# Fitting a minibinder to a TetR family regulator from Shimazuella

A protein surface that mixes hydrocarbon with charge poses a double problem: a partner must shield the nonpolar groups from water without stranding the polar ones. The site studied here, on a TetR family transcriptional regulator from Shimazuella, was such a surface, with aliphatic and aromatic side chains among acids, amides and exposed backbone. The partner was a 71-residue minibinder.

Target sequence: MNATFLAIDSQKQQQILNAAMEEFTRKGYKLASTNQIVQVAGISKGLLFHYFTNKKGLFLFLYDYCLNVVLDDFFGQIDYEQQDILLRLREILLIKFQLISKYPLIFDFLIKADAEDSLDIREDLNSRNQAIIQESYKKMFAAIDESLFRPDIDIEKAKHIAMWTIKGFSRQLKGGDKQKKIAEPFDDKILKELNGYLDTLKKILYS

Starting binder sequence: MDSRDDLFSLVDEAYEKFRSKFGFSPKWFDFLAKLAKLVENNPDITYEEVERMLDEFYDAFERSHFRIFRR

This is the structural model for those sequences.
């Protein structure tokens, strides 16, 4: 039962989840070994299955746990009083890179998990990702000043163009999926380039 | 028969209910984690007390969740 796991000592929780995270990140869901997980965590296989039922239950709980850590920190840092969507998207990108640096093992796991094609878990992960995407859009665009946009533009499409530009910029910083880490997310050169794209978007999308 | 297992089962059922109804959220995840620890650490807590805490959180969370969408 997940609830009994949530009730145990936090240090023991972390030992078990780190062992699982390492195994799933290295092997993927399909090839990951619960025998290896319990050996590294220093617990019995019977206790692991008491908490999580099976490998699928462990994986999905770990996924939810990792999402909780990242999303709680992420949404807690957003300035919801910022009504200029371009400035808000700028800050969101900076928060994202700070979090990747803060939680590198969690992000390695989440990236590996999101690439997972196993039919056993595929629908469960898709459902979770759709919910996160919808919540993220609502928070990203909540209470923005739409009067900043040109009066002759489709505002919903303008919001998506701004968001897609920032997402594309983020992918370019990582070498377009080459799994390269950027040495310094607060590099002055990178910030200058980001501000250049934002200034251009302002000229295109704003009055 | 063991009331401890019944209390933890309420928390597990709430986990699936919140995930299904609202999608993932750190707010209800953190609440359920704290509730599970409260159940473990308080042998006198009752089934009705846990059920009431879950119902109160669900109602408050649902109102807050939909209020964001009305603006």
């Amino acid at each position: 039962m997940n609830a009994t796991f949530l009730a145990i000592d936090s240090q023991k929780q972390q030992q078990i989840l780190n062992a699982a995270m390492e195994e799933f990140t290295r092997k993927g869901y399909k090839l990951a070994s619960t025998n290896q997980i319990v050996q590294v965590a220093g617990i019995s296989k019977g206790l692991l299955f008491h908490y999580f039922t099976n490998k699928k239950g462990l994986f999905l709980f770990l996924y939810d746990y990792c999402l909780n850590v990242v999303l709680d920190d992420f949404f807690g840092q957003i300035d919801y009083e910022q009504q200029d969507i371009l400035l808000r998207l700028r800050e969101i990108l900076l928060i994202k890179f700070q979090l990747i640096s803060k939680y590198p093992l969690i992000f390695d796991f989440l990236i590996k998990a999101d690439a997972e094609d196993s039919l056993d878990i595929r629908e469960d992960l898709n459902s979770r990702n759709q919910a996160i995407i919808q919540e993220s859009y609502k928070k990203m665009f909540a209470a923005i000043d739409e009067s900043l946009f040109r009066p002759d533009i489709d505002i919903e499409k303008a919001k998506h163009i701004a968001m897609w530009t920032i997402k594309g910029f983020s992918r370019q910083l990582k070498g377009g999926d080459k799994q390269k880490k950027i040495a310094e997310p607060f590099d002055d050169k990178i910030l200058k380039e980001l501000n250049g794209y934002l200034d251009t978007l302002k000229k295109i999308l704003y009055s | 028969m063991d009331s401890r297992d019944d209390l933890f089962s309420l928390v597990d059922e709430a986990y699936e209910k919140f995930r299904s109804k609202f999608g993932f959220s750190p707010k209800w995840f953190d609440f359920l984690a704290k509730l599970a620890k409260l159940v473990e650490n308080n042998p006198d807590i009752t089934y009705e007390e846990v059920e009431r805490m879950l119902d109160e959180f669900y109602d408050a969370f649902e109102r807050s969740h939909f209020r964001i969408f009305r603006r």

All structures and outcomes described here were computed, and none was measured in an experiment.

The starting binder's first two helices lay against the target's N-terminal residues, while the connecting loop and the beginning of helix 2 met the target helix running through Phe61 and Asp72. Each mutant was made from, and compared with, the best design so far, called the template.

## p.Phe29Tyr + p.Phe66Asp

The binder bearing p.Phe29Tyr + p.Phe66Asp was predicted to underperform the template. Binder Phe29, in helix 2, had rested against target Phe61, Asp64, Tyr65 and Asn68. Tyrosine kept Phe61, reached Leu6 and hydrogen-bonded to Gln13, but gave up the rest, perhaps because its hydroxyl needed a polar partner. Binder position 66, in helix 3, had no lasting target contact in either form, though it may have shared in the loss.

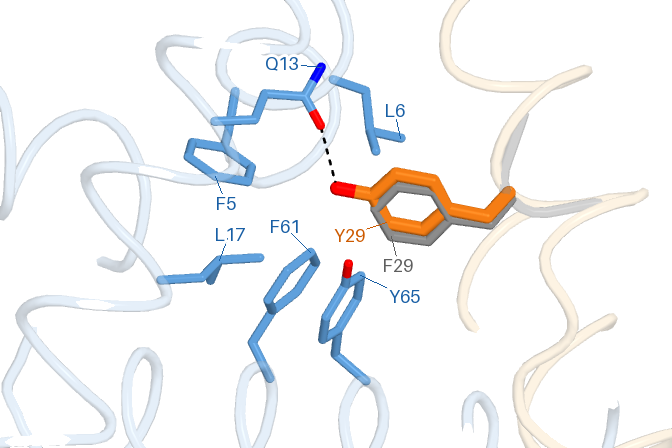
The p.Phe29Tyr site with the old binder laid onto the new pose, showing the old side chain in gray, the new in orange, and target residues including Leu6, Gln13 and Phe61 in blue. The close-ups each come from a single predicted structure, whose polar contacts are dashed; the description keeps to bonds found in a majority of the models.

## p.Phe29Gln

In simulations of the complex, the p.Phe29Gln mutant was predicted to bind far less favorably than the template. No reliable pose emerged. A flexible, polar amide was probably a poor substitute for the flat ring that had lain against target Phe61 and Tyr65.

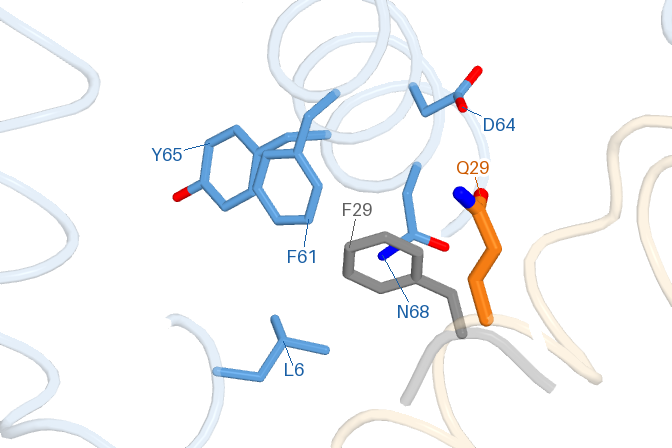
The p.Phe29Gln site with target Leu6, Phe61, Asp64, Tyr65 and Asn68.

## p.Tyr15Glu + p.Ala36Asp

The model suggested that p.Tyr15Glu + p.Ala36Asp left affinity far lower than before. Binder Tyr15, in helix 1, had hydrogen-bonded to target Asp64, and binder Ala36, in helix 2, had nestled against target Ala3, Leu6 and Ala7. The mutant could not be placed with confidence. Either carboxylate could have been responsible, one by facing another acid and the other by crowding a nonpolar patch.

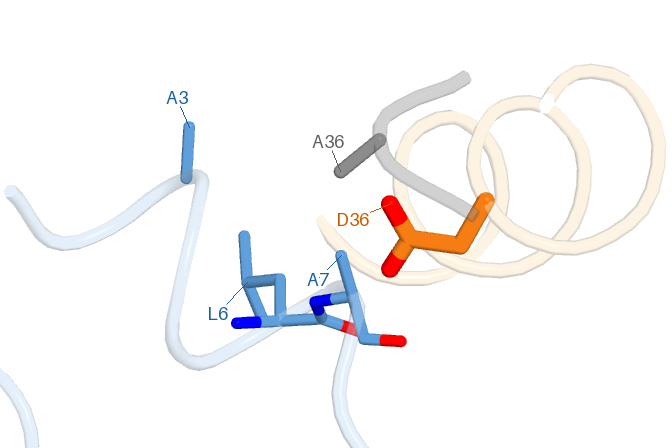
The p.Ala36Asp site, laid onto the template's pose, with target Ala3, Leu6 and Ala7.

## p.Phe29Tyr

The binder bearing p.Phe29Tyr alone was predicted to fall far short of the template. It found no dependable pose, so the added hydroxyl was enough to unsettle the ring's fit near target Phe61 and Tyr65. The contacts did not explain why the same mutation had cost less alongside p.Phe66Asp.

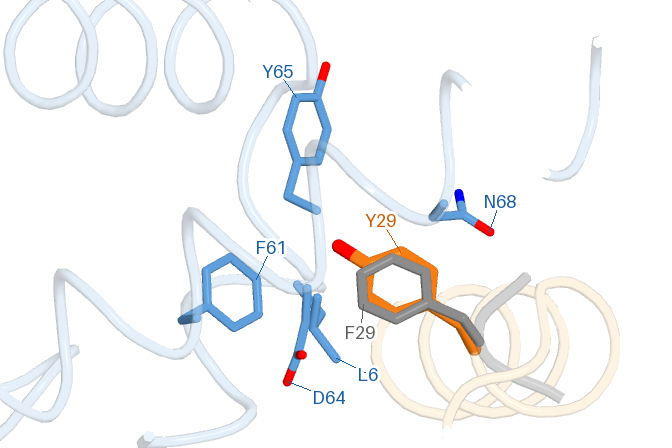
The p.Phe29Tyr site with target Leu6, Phe61, Asp64, Tyr65 and Asn68.

## p.Tyr15Phe + p.Ala36Lys

Simulations predicted that the p.Tyr15Phe + p.Ala36Lys mutant would bind much less favorably than the template. Its position on the target was uncertain. Phenylalanine lacked the hydroxyl that had bonded to target Asp64, and lysine brought a long, charged chain where a methyl group had met target Leu6 and Ala7. Their effects could not be separated.

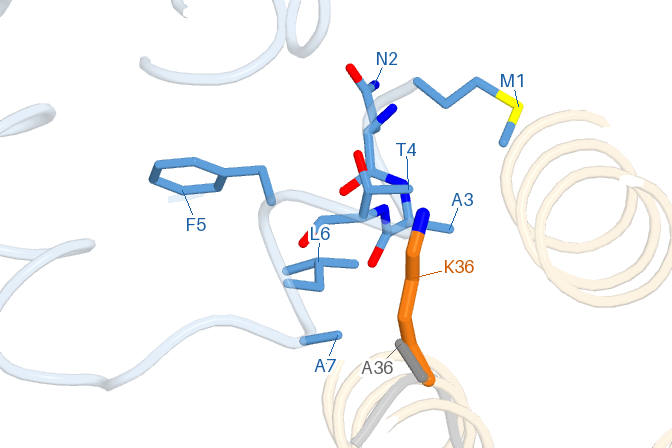
The p.Ala36Lys site, laid onto the template's pose, with target residues Met1 through Ala7.

## p.Asp30Ser + p.Glu40Leu

The model suggested that p.Asp30Ser + p.Glu40Leu lowered affinity. In binder helix 2, Ser30 preserved the hydrogen bond to target Asn68 and removed a negative charge near target Asp72, while Leu40 touched target Ala7 as glutamate had. Elsewhere, binder Arg19 gained contact with target Arg128, and binder Asp12 lost its packing against target Ala3. These modest changes offered no clear explanation.

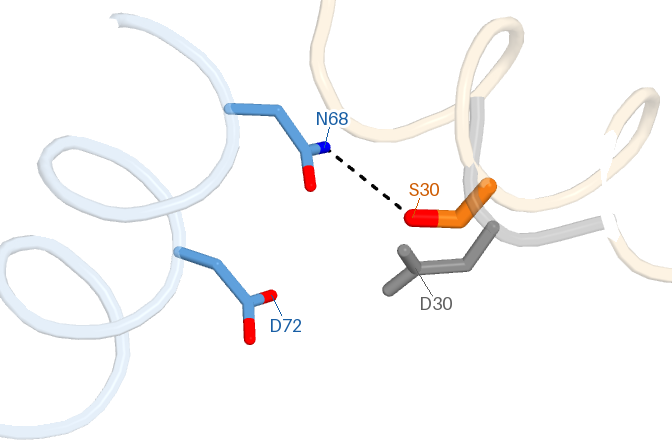
The p.Asp30Ser site with target Asn68 and Asp72.

## p.Ser9Ala + p.Asp12Thr

The binder bearing p.Ser9Ala + p.Asp12Thr was predicted to outperform the template. In helix 1, Ser9 had only grazed target Met1, and alanine made no persistent contact. Asp12 had lain against target Met1 and Ala3 and bonded to the backbone of Asn2 and Ala3; threonine retained just the Ala3 hydrogen bond.

Meanwhile, binder Tyr15 settled against target Met1, binder Arg19 met target Arg128, and the backbone of binder Ser64 bonded to target Lys138. A neutral hydroxyl may have been cheaper to remove from water than a carboxylate, or alanine may have steadied the helix. Both mutations were carried forward.

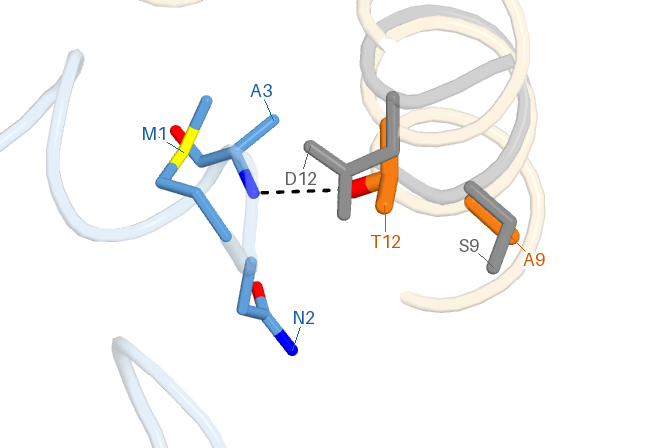
The p.Ser9Ala and p.Asp12Thr sites with target Met1, Asn2 and Ala3.

## p.Arg19Pro

In simulations, the p.Arg19Pro mutant was predicted to bind far less favorably than the template. Binder Arg19, in helix 1, had formed a salt bridge with target Asp124 and leaned on Arg128 despite their like charges. Proline merely brushed target Ser127. Binder Glu16 gained a hydrogen bond to the backbone of target Met1, while binder Lys37 lost one to that of Ile8. Proline probably both cost the ion pair and, lacking a backbone NH, strained the helix.

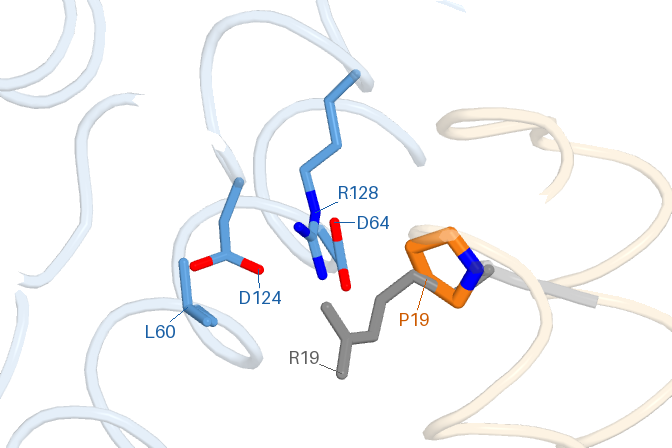
The p.Arg19Pro site with target Leu60, Asp64, Asp124 and Arg128.

## p.Phe29Leu + p.Ala33Asn

The model suggested that p.Phe29Leu + p.Ala33Asn reduced affinity greatly. Leucine held only target Asn68, abandoning Phe61, Asp64 and Tyr65. A turn along helix 2, Asn33 pressed on target Leu6, which alanine had scarcely reached. Binder Ala36 gained target Ala7, but binder Phe24 lost Asn68 and Leu71, and Arg19 lost Arg128. Leucine apparently could not span the ring's footprint, although the asparagine may also have disturbed the fit.

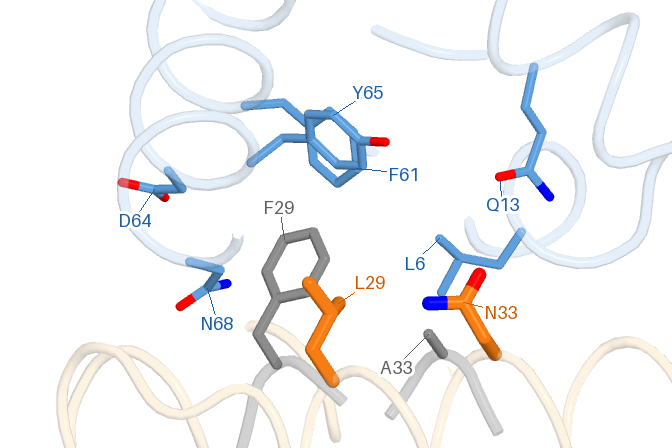
The p.Phe29Leu and p.Ala33Asn sites with target Leu6, Phe61, Asp64, Tyr65 and Asn68.

## p.Ala36Gly

The binder bearing p.Ala36Gly was predicted to perform far below the template. Removing the methyl group that touched target Leu6 left no trustworthy pose. Glycine may have opened a gap at the interface, loosened helix 2, or both.

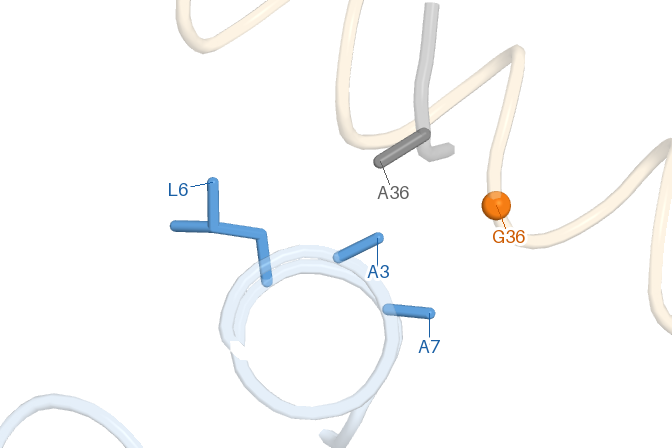
The p.Ala36Gly site with target Ala3, Leu6 and Ala7.

## p.Thr12Tyr + p.Ala36Tyr

Simulations predicted that the p.Thr12Tyr + p.Ala36Tyr mutant would bind much less favorably than the template. No convincing complex formed. Binder Thr12 had bonded to the backbone of target Ala3, and binder Ala36 had sat against target Leu6. A bulky ring at either position could plausibly have held the binder away from this N-terminal segment.

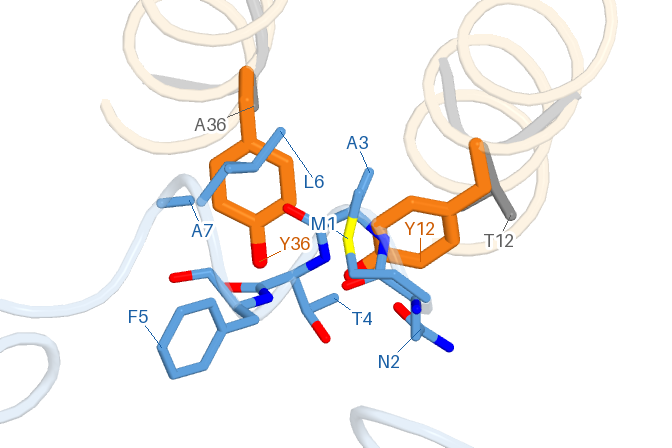
The p.Thr12Tyr and p.Ala36Tyr sites, laid onto the template's pose, with target residues Met1 through Ala7.

## p.Phe61Met

The model suggested that p.Phe61Met raised affinity. This was the binder's own Phe61, in helix 3, and neither it nor the methionine kept any regular contact with the target. The backbone hydrogen bond from binder Ser64 to target Lys138 disappeared. The contacts therefore did not account for the gain, which may have come from packing within the binder. The mutant became the template.

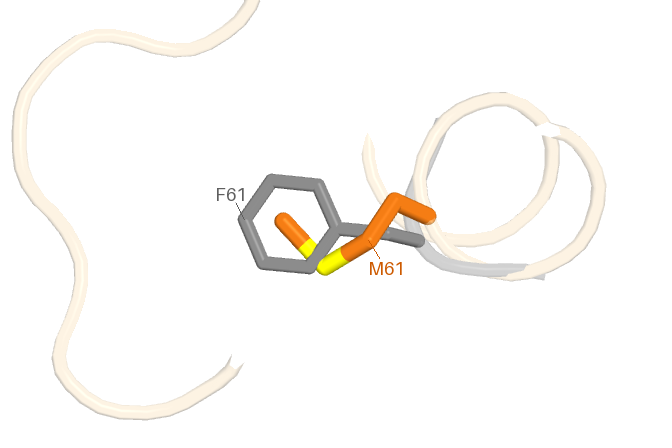
The p.Phe61Met site, with no target residue near enough to be drawn.

## p.Tyr15Leu + p.Phe29Ile

The binder bearing p.Tyr15Leu + p.Phe29Ile was predicted to trail the template by a wide margin. Its pose was unresolved. Both binder rings had touched target Phe61, with Tyr15 also covering Met1 and bonding to Asp64. The branched replacements supplied neither flat faces nor a hydroxyl, which suggested that nonpolar character alone was insufficient at one or both positions.

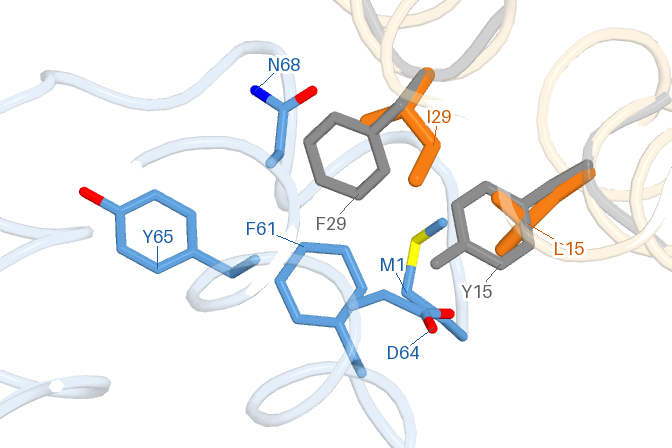
The p.Tyr15Leu and p.Phe29Ile sites, laid onto the template's pose, with target Met1, Phe61, Asp64, Tyr65 and Asn68.

## p.Phe8Leu + p.Glu40Met

In simulations, the p.Phe8Leu + p.Glu40Met mutant was predicted to bind less favorably than the template. Binder Phe8, in helix 1, had stretched across target Ala3, Thr4 and Ala7, whereas leucine stopped short of Ala7. Met40 met Ala7 just as glutamate had. Reduced coverage at position 8 was a plausible cause, though it was not isolated.

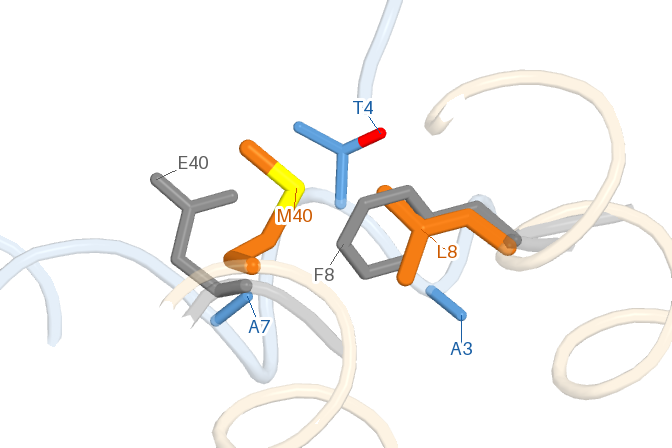
The p.Phe8Leu and p.Glu40Met sites with target Ala3, Thr4 and Ala7.

## p.Ala36Arg + p.Glu40Arg

The model suggested that p.Ala36Arg + p.Glu40Arg left affinity much lower than before. The mutant had no well-defined pose. Long, cationic side chains now occupied neighboring turns of helix 2, where the template had met target Leu6 and Ala7. These residues offered no countercharge, and position 36 probably offered little room.

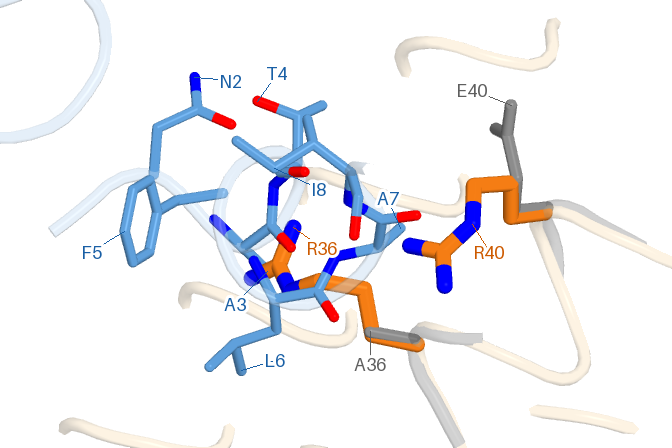
The p.Ala36Arg and p.Glu40Arg sites, laid onto the template's pose, with target residues Asn2 through Ile8.

## p.Ala36Met

The binder bearing p.Ala36Met was predicted to fare far worse than the template. Again, no pose could be trusted. Methionine was chemically suited to target Leu6, so size was the likelier obstacle. Together with the glycine result, this implied a space closely matched to a methyl group.

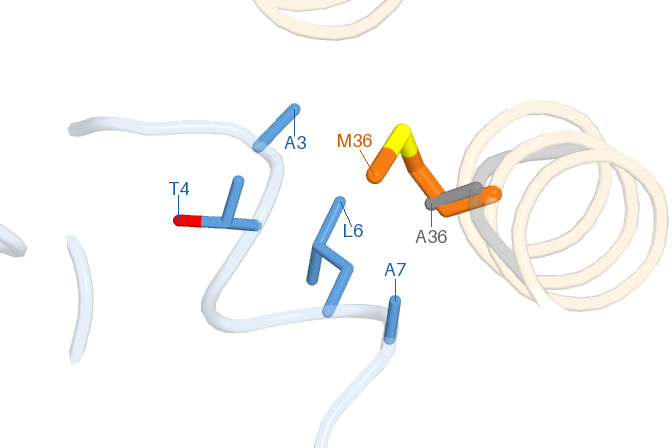
The p.Ala36Met site, laid onto the template's pose, with target Ala3, Thr4, Leu6 and Ala7.

## p.Phe8Ile

Simulations predicted that the p.Phe8Ile mutant would bind far less favorably than the template. Isoleucine retained target Ala3 but lost Thr4 and Ala7, and a new contact between binder Lys37 and Ala7 did not compensate. As with leucine, the shorter side chain seemed unable to cover the surface that the ring had spanned.

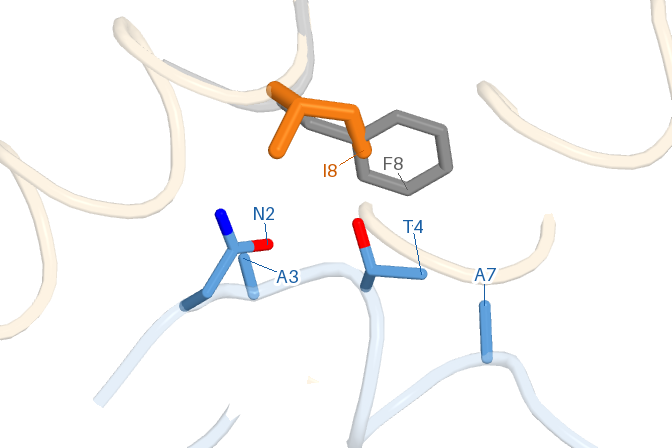
The p.Phe8Ile site with target Asn2, Ala3, Thr4 and Ala7.

## p.Pro26Met + p.Lys37Gln

The model suggested that p.Pro26Met + p.Lys37Gln left affinity higher than before. Binder Pro26, early in helix 2, had touched target Leu71; methionine instead extended over Tyr65, Asn68, Val69 and Asp72. Binder Lys37 had skimmed the target around Leu6 to Gln13, whereas glutamine settled on Ala7.

The pose shifted. Binder Arg19 formed a salt bridge with target Asp64, and binder Ser25 hydrogen-bonded to Asp72 and, through its backbone, to Asn68. In exchange, binder Tyr15 lost its bond to Asp64, and Phe29 left Asp64 and Asn68. Methionine's flexible, nonpolar reach may have encouraged this rearrangement, but neither mutation was tried alone. Both were kept.

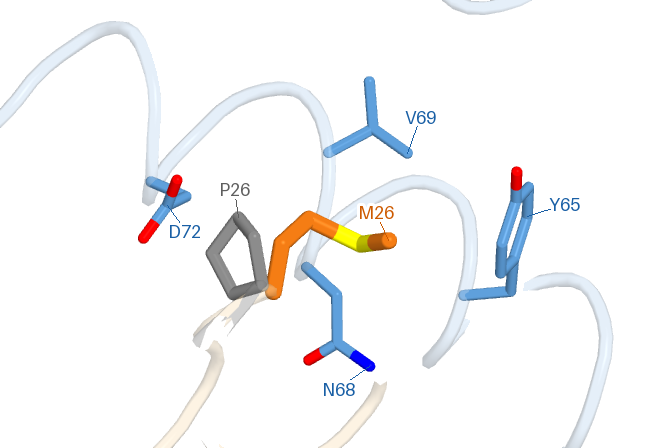
The p.Pro26Met site, with the old binder laid onto the new pose, and target Tyr65, Asn68, Val69 and Asp72.

## The final design

The best design overall carried p.Ser9Ala + p.Asp12Thr + p.Pro26Met + p.Lys37Gln + p.Phe61Met. It was predicted to bind far better than the starting design, and its interface was modelled with confidence.

Final binder sequence: MDSRDDLFALVTEAYEKFRSKFGFSMKWFDFLAKLAQLVENNPDITYEEVERMLDEFYDAMERSHFRIFRR

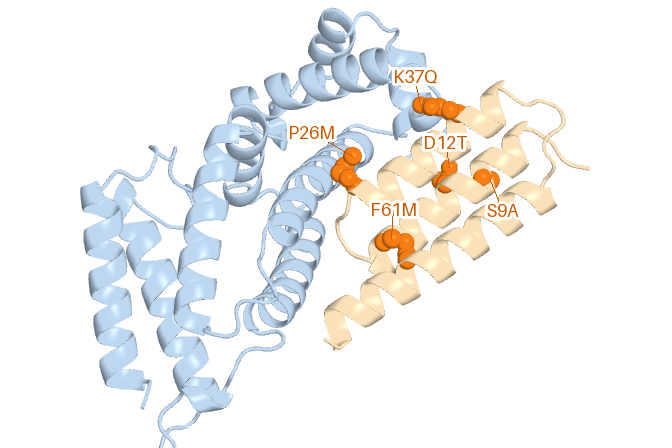
The final complex, with the target in pale blue, the binder in pale orange, and side chains that differ from the start as orange spheres.

## What the predictions favored

Against the target's N-terminal segment, the predictions favored a broad ring at binder position 8, covering Ala3, Thr4 and Ala7, and alanine at 36, against Leu6 and Ala7. Threonine at 12, bonded to the backbone of Ala3, and glutamine at 37, resting on Ala7, also suited this region, although each arrived with a second mutation.

Around target Phe61 and Tyr65, they favored phenylalanine at binder position 29, where every replacement fared worse. Tyrosine at 15 and methionine at 26 flanked it, each supported only by paired mutations. Binder Phe24, never varied, lay across target Leu67, Leu71 and Ile132. Polar groups completed the interface, with binder Arg19 paired to target Asp64, and binder Ser25 and Lys27 to Asp72. Away from the target, methionine was preferred to phenylalanine at binder position 61.

The predictions argued against enlarging or removing the methyl group at 36, adding polarity at 29, trading the interface rings for branched chains, and placing proline at 19. Mutants with a more hydrophobic residue at 40 brought no gain. Throughout, a match in size and shape appeared to matter more than hydrophobicity alone.